# Mutating a minibinder against a MarR family regulator

The target was a MarR family winged helix-turn-helix transcriptional regulator from Nitrobacteraceae.

Target sequence: MSKPKAGAERYLTYRLDVLSTGAIRMANEVYTASCGLEVRELRILRLIDDNPGITFSDLTEETRFERSLASRLLNGLLREGLVDRENSATDARVFHLRTTATGRERRRLATRIGQKLEAHLLKPLSEAQRAALLESVELLTDWVYGDFARDLDVQVGAKPKA

Starting binder sequence: SSSSRRESLKRVVIAVAFLKELDDDDAEEDIRIVMSIFNEEDQKLFRELLSMDPEIVKILFKLFMQ

In silico complex, binder last:
């Protein structure tokens, strides 16, 4: 993937992927040095901290991670003592997740670091450019996870059974 | 081995540089959390860099990130 097709380089989705990949690689240098965790581990930690008692099934659904990846990342957080789990009293295969005191400290530090990284990423942009960019990303995100797939399916002509 | 020591130095420099940029009321807590991630050898280096002039730490950071 070191030499993308010329046409693909012009598409918004390709450009966003290139931007995101480079930014995440730099962020991981800082997060691992400062928090001992990478972006994907921090995504899980933040989600659990924001939703104490979340089940593993809900965690995989919210992160959109494959279950095997989510399990490996979670096991790392458990081993480091950042997250605790409790099995459900009614179903031993269901477990609930909470941050520990150490996990909450780590998450708070990661948040402050993330704010600095975000400011650095956006440094070349004016305030107006930042606002317009964020608004546009939100509009497209809402579109993609809302009516985009339904609208596209109608245009392609194939329809599921009624 | 010199590659490993360079990577350790890089990580400590990055950590210290970002701690100096956080500039908040939680500085002591932040230092404790970050230091706990490093082994004893790197903790010693961490303390040395933390006491240095911030401008020197910024120069080191730029050298590692170019």
């Amino acid at each position: 993937m070191s030499k993308p097709k010329a046409g693909a380089e012009r598409y918004l989705t390709y450009r966003l992927d290139v931007l995101s990949t480079g930014a995440i690689r730099m962020a991981n240098e800082v997060y691992t040095a400062s928090c001992g965790l990478e972006v994907r581990e921090l995504r899980i930690l933040r989600l659990i901290d924001d939703n104490p008692g979340i089940t593993f099934s809900d965690l995989t659904e919210e992160t959109r991670f494959e279950r095997s990846l989510a399990s490996r990342l979670l096991n790392g957080l458990l081993r480091e003592g950042l997250v605790d789990r409790e099995n459900s009293a009614t179903d031993a295969r269901v477990f609930h997740l909470r941050t520990t005191a150490t996990g909450r400290e780590r998450r708070r530090l990661a948040t402050r670091i993330g704010q600095k990284l975000e400011a650095h990423l956006l440094k070349p942009l004016s305030e107006a450019q930042r606002a317009a960019l964020l608004e546009s990303v939100e509009l497209l995100t809402d579109w993609v996870y809302g009516d985009f797939a339904r609208d596209l399916d109608v245009q392609v002509g194939a329809k599921p059974k009624a | 081995s010199s590659s490993s020591r360079r990577e350790s130095l890089k990580r400590v420099v990055i950590a210290v540089a970002f701690l100096k940029e956080l500039d908040d009321d939680d500085a002591e807590e932040d230092i404790r959390i970050v230091m706990s991630i490093f082994n004893e050898e790197d903790q010693k280096l961490f303390r040395e860099l933390l006491s240095m002039d911030p401008e020197i730490v910024k120069i080191l950071f730029k050298l590692f990130m170019q």

Every structure and outcome here is a computed prediction, with no laboratory measurement behind it.

## 1. I14K+D24A+E29R

With I14K+D24A+E29R, the modelled complex seemed more loosely bound. The binder's I14, on helix 1, had rested against target V30 and A33, while its D24 and E29 formed salt bridges with target R112 and R108. No reliable pose emerged, but a charge on that nonpolar patch and an arginine facing arginines were both plausible liabilities. The start remained the working design.

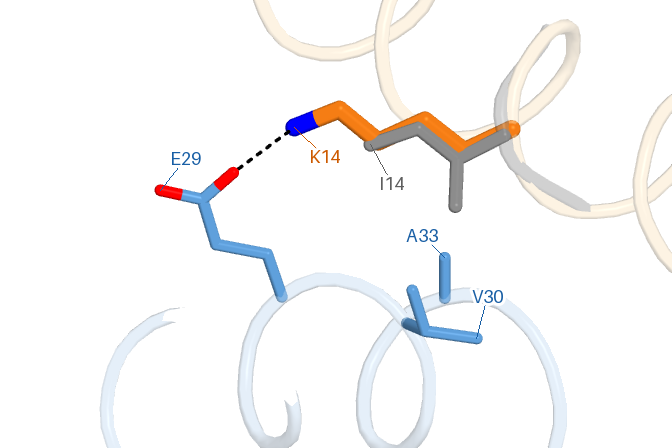
I14K near target E29, V30 and A33, with the old side chain gray, the new one orange and target residues blue. Here and below, any dashes link polar atoms that lie close in one sampled model; the text goes by what most predictions agree on, which may be fewer bonds.

## 2. F18W+R32K+I33A

It seemed that F18W+R32K+I33A left predicted affinity lower. Binder F18 had lain against target V30 and L117. On helix 2, R32 had paired with target E105, and I33 had covered E105 and L109. Tryptophan added bulk and alanine removed it, but the pose was too uncertain to say which mutation mattered. We kept the start.

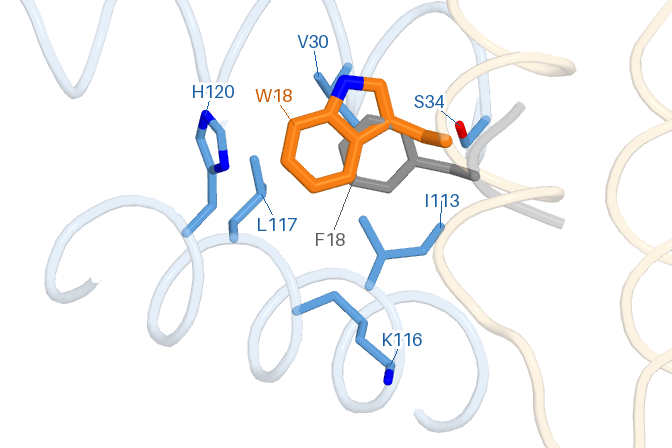
F18W beside target V30, I113, K116 and L117.

## 3. K10E+F18M

K10E+F18M left computed binding essentially as it was. On helix 1, the salt bridge from binder K10 to target E29 gave way to neighbouring negative charges. Flexible M18 still touched target V30 and reached I113 instead of L117. Either both mutations were mild or they offset each other, and neither was kept.

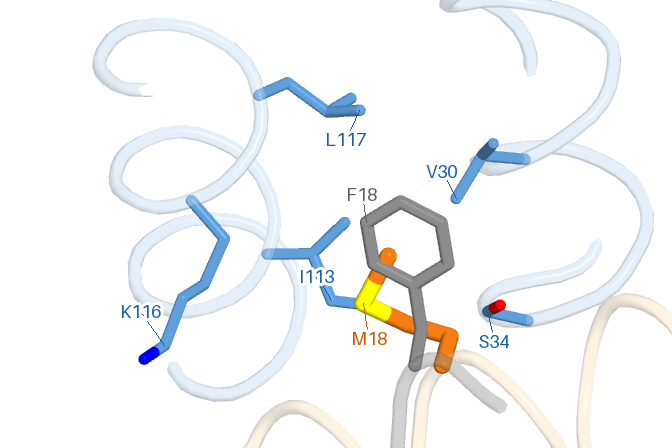
F18M among target V30, I113 and L117.

## 4. D26N+V34T

D26N+V34T was predicted to make the binder more potent at binding the target. In the loop after helix 1, N26 lay against target R112, where D26 had formed a salt bridge. Threonine, shaped much like valine, preserved position 34's contact with target S34 and added a hydrogen bond to its backbone. That bond may have helped, though the mutations arrived together. This became the working design.

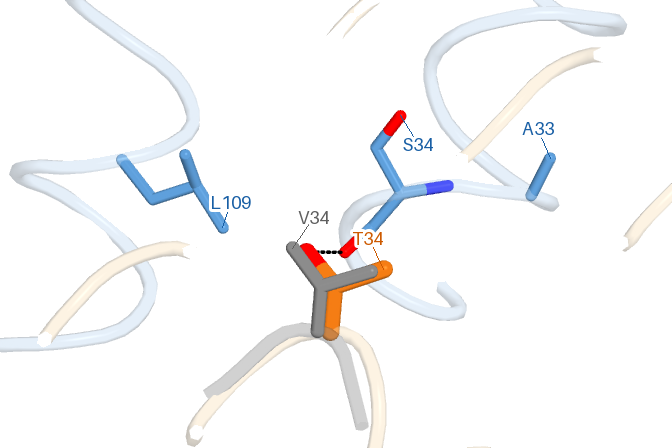
V34T beside target A33, S34 and L109.

## 5. K10E+E29Q+F38I

With K10E+E29Q+F38I, the predicted complex seemed looser. Binder position 10 lost its salt bridge to target E29, and position 29 traded one with target R108 for a hydrogen bond to E105. Loop residue 38 stopped grazing target A33, and binder I37 left target G36. Because K10E had been tolerated in design 3, the other mutations were likelier causes. We discarded all three.

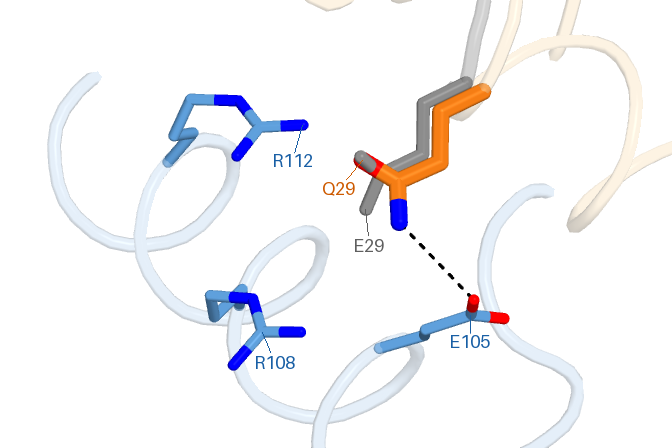
E29Q near target E105, R108 and R112.

## 6. F18M+E21A+I33V

F18M+E21A+I33V appeared to leave predicted affinity higher. Binder M18 retained target V30 and I113 but gave up the ring's contacts with K116 and L117. At the end of helix 1, A21 made a backbone hydrogen bond to target K116, which E21 had only brushed. The smaller V33 held target E105 and L109 and added R106. Trimming these side chains perhaps let the helices settle better, and this became the working design.

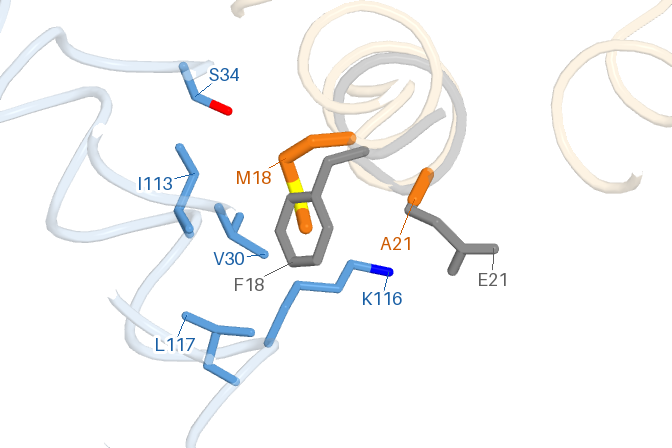
F18M+E21A near target V30, I113, K116 and L117.

## 7. T34N+S36D

What T34N+S36D did to computed binding was weaken it greatly. Binder N34 lost the hydrogen bond to target S34 and made only glancing contacts, suggesting that a longer polar group fitted poorly. Further along helix 2, D36 found no stable partner, whereas serine had skimmed target R106. Binder A15 also left target A33, and binder V33 left R106. The working design stood.

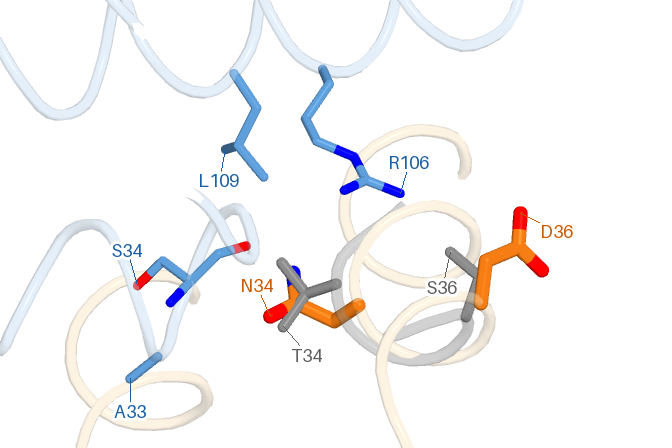
T34N+S36D near target A33, S34, R106 and L109.

## 8. I14N+D24Q+V33M

I14N+D24Q+V33M rendered the binder far less potent in the prediction. No trustworthy pose remained to inspect. Binder D24 had by now no lasting target contact, so suspicion fell on polar asparagine facing target V30 and A33, and on long methionine in valine's place against target E105, R106 and L109. Nothing was carried forward.

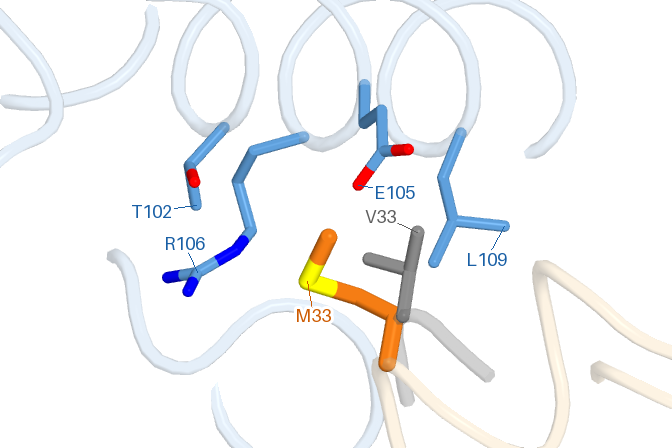
V33M beside target E105, R106 and L109.

## 9. K20E+A21Q+V33I

With K20E+A21Q+V33I, the modelled complex seemed about as tightly bound. Binder position 20 stayed clear of the target, and Q21 kept the backbone hydrogen bond to target K116. I33 touched target E105 and L109 but not R106, suggesting that either branched side chain could serve. We stayed with the working design.

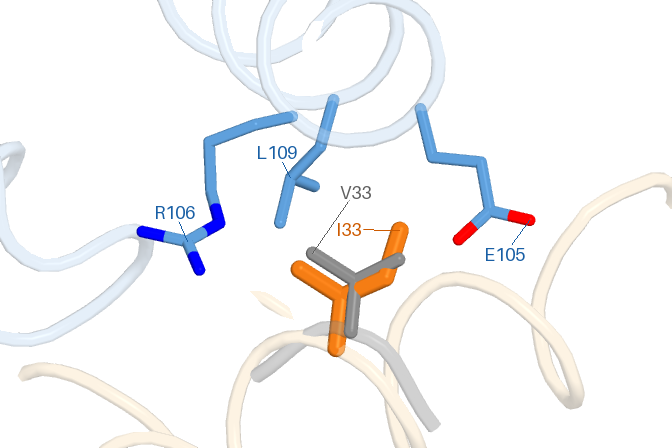
V33I beside target E105, R106 and L109.

## 10. A21G+T34V

It seemed that A21G+T34V lowered predicted affinity. Binder G21 still bonded to target K116, but V34, lacking a hydroxyl, lost the hydrogen bond to target S34 and barely reached it. Binder A15 and L22 slipped off target A33 and I113, respectively. This supported a role for threonine, although glycine might also have loosened helix 1. Neither mutation was kept.

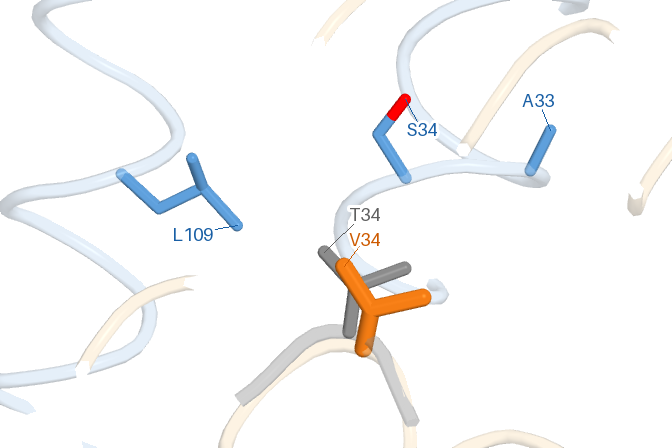
T34V beside target A33, S34 and L109.

## 11. A15L+D30K+V33A

A15L+D30K+V33A sharply weakened computed binding. Binder A15 had sat against target A33, while D30, on helix 2, had touched target L109 and paired with R112. Leucine may have crowded the first site, lysine repelled R112, and alanine at 33 covered too little of L109. Without a dependable pose these remained guesses, and the working design stood.

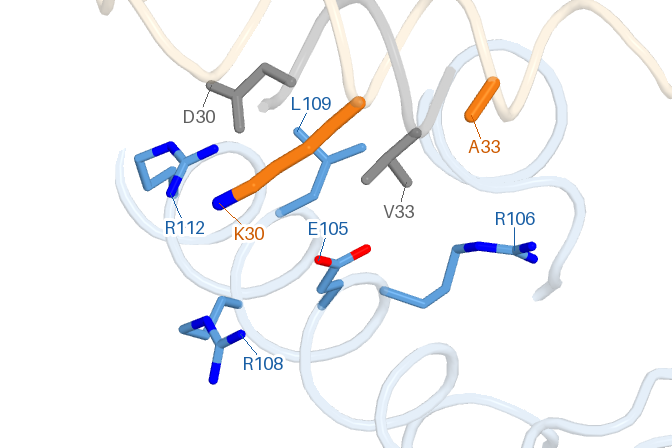
D30K+V33A facing target E105, R106, L109 and R112.

## 12. D30E+F38Q

D30E+F38Q was predicted to leave the binder much less potent. Again the pose was unresolved. Glutamate kept binder position 30 negative, so its extra length may have spoiled the fit against target L109 and R112. Alternatively, replacing F38, which only grazed target A33, may have disturbed the binder's own packing. We dropped both.

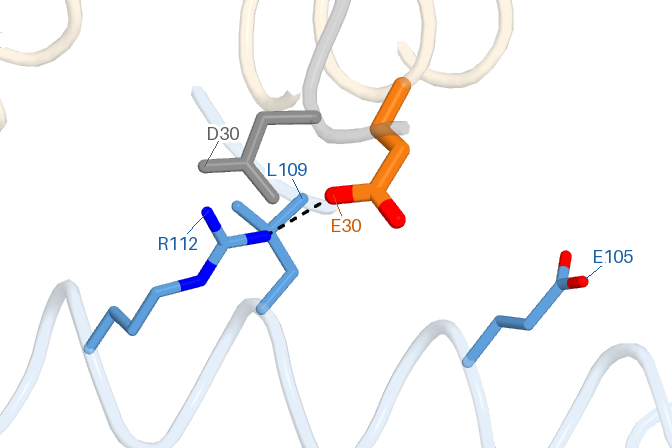
D30E near target E105, L109 and R112.

## 13. K10R+A21W

With K10R+A21W, the predicted complex seemed roughly as tight as before. Binder R10 preserved the salt bridge to target E29. W21 kept its backbone bond and spread over target K116, L117 and H120, while binder D24 regained target R112. The added contact brought no evident benefit, so the working design stayed.

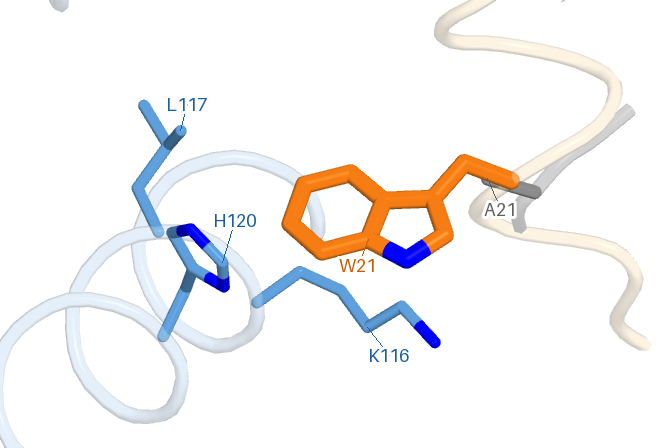
A21W beside target K116, L117 and H120.

## 14. D24E+F38M

D24E+F38M appeared to raise predicted affinity. Both mutations lay in binder loops. Position 24 had no persistent target contact before or after, and M38 brushed target A33 just as phenylalanine had. The contacts did not explain the gain. This became the working design.

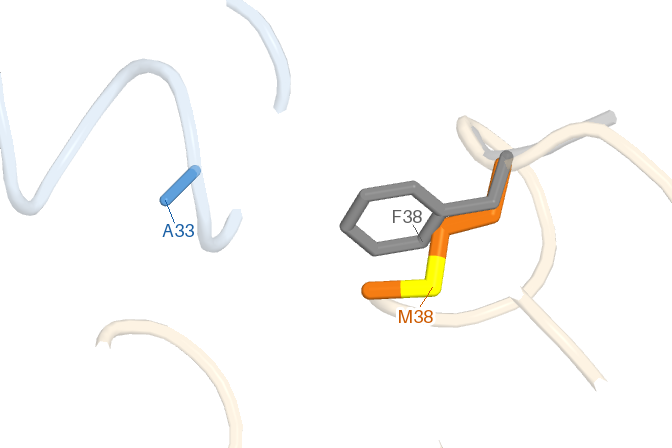
F38M near target A33.

## 15. R6Y+M18A+S51K

R6Y+M18A+S51K left computed binding much as it was. Binder positions 6 and 51, on helices 1 and 3, made no lasting target contact in either form. A18 lost target I113 and scarcely reached V30, which suggested that a large side chain was dispensable there. None was adopted.

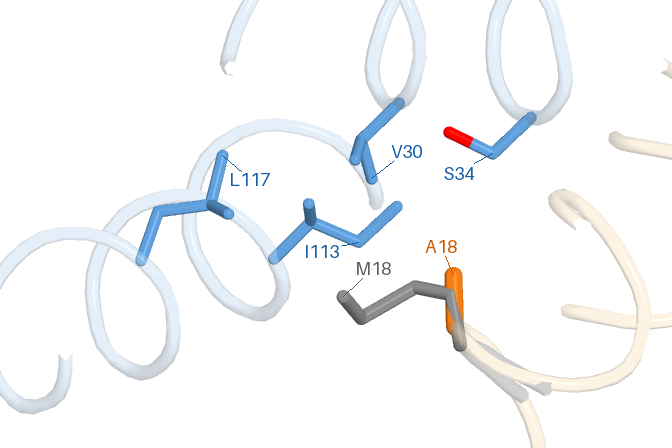
M18A near target V30, I113 and L117.

## 16. N26F+T34S

N26F+T34S made the binder less potent in the model. Binder F26 lost asparagine's contact with target R112. Serine at 34 kept the hydrogen bond to target S34 but no longer nestled against it, hinting that threonine's methyl group also mattered. Binder E29 lost a salt bridge to target R112 and sat near negative E105, while binder L22 left target I113. The working design stood.

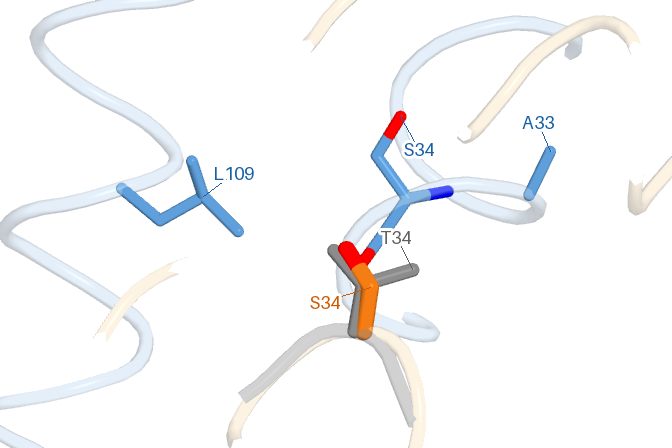
T34S beside target A33, S34 and L109.

## 17. L22F+N26M

With L22F+N26M, the modelled complex seemed more loosely bound. In the binder's loop, L22 had fitted against target R112, I113 and K116, and N26 against R112. Neither replacement held a contact, and binder A21 lost its bond to K116. Binder R11 now met target A33 and D23 paired with K116, suggesting that the bulkier loop had shifted the pose. We kept neither mutation.

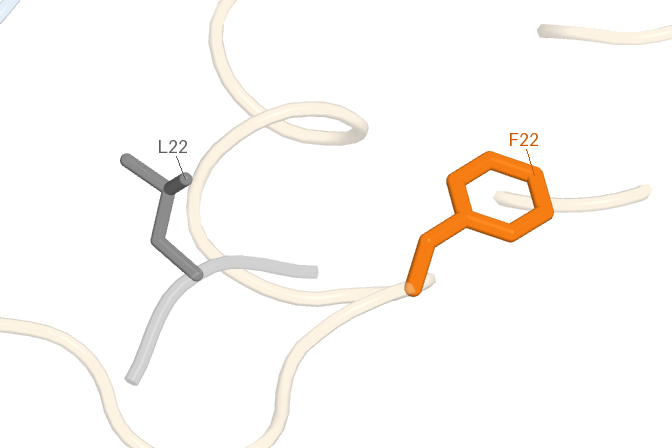
L22F, with the old binder laid onto the new pose and no target residue close enough to draw.

## What the predictions favored

The best was design 14, carrying F18M+E21A+D24E+D26N+I33V+V34T+F38M. It was predicted to bind far better than the start, with a confidently modelled interface.

Final binder sequence: SSSSRRESLKRVVIAVAMLKALDEDNAEEDIRVTMSIMNEEDQKLFRELLSMDPEIVKILFKLFMQ

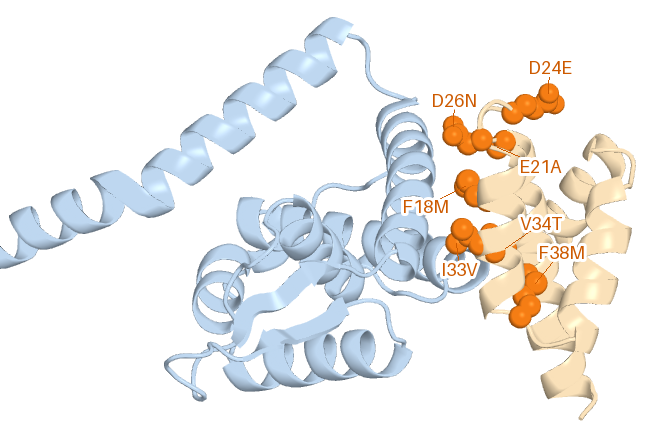
The whole final complex, with the target pale blue, the binder pale orange and side chains that differ from the start as orange spheres.

On the binder's helix 1, the predictions favored nonpolar I14 and small A15 against target V30 and A33, followed by loop residue L22 against target R112, I113 and K116. Positions 10, 18 and 21 were more forgiving, with 21 bonding through its backbone.

On helix 2, they favored acidic E29 and D30 facing target R108 and R112, valine or isoleucine at 33 over target L109, and threonine at 34, offering target S34 both a hydroxyl and a close fit. Binder R32, I37 and M65 met target E105, C35 and G36, and M26, respectively, though their individual worth was never isolated.

The predictions argued against polar residues at binder position 14, positive charge at 29 or 30, alanine or methionine at 33, replacing T34, and bulky nonpolar residues at 22 and 26. Because mutations always came in groups, each of these preferences remained an inference.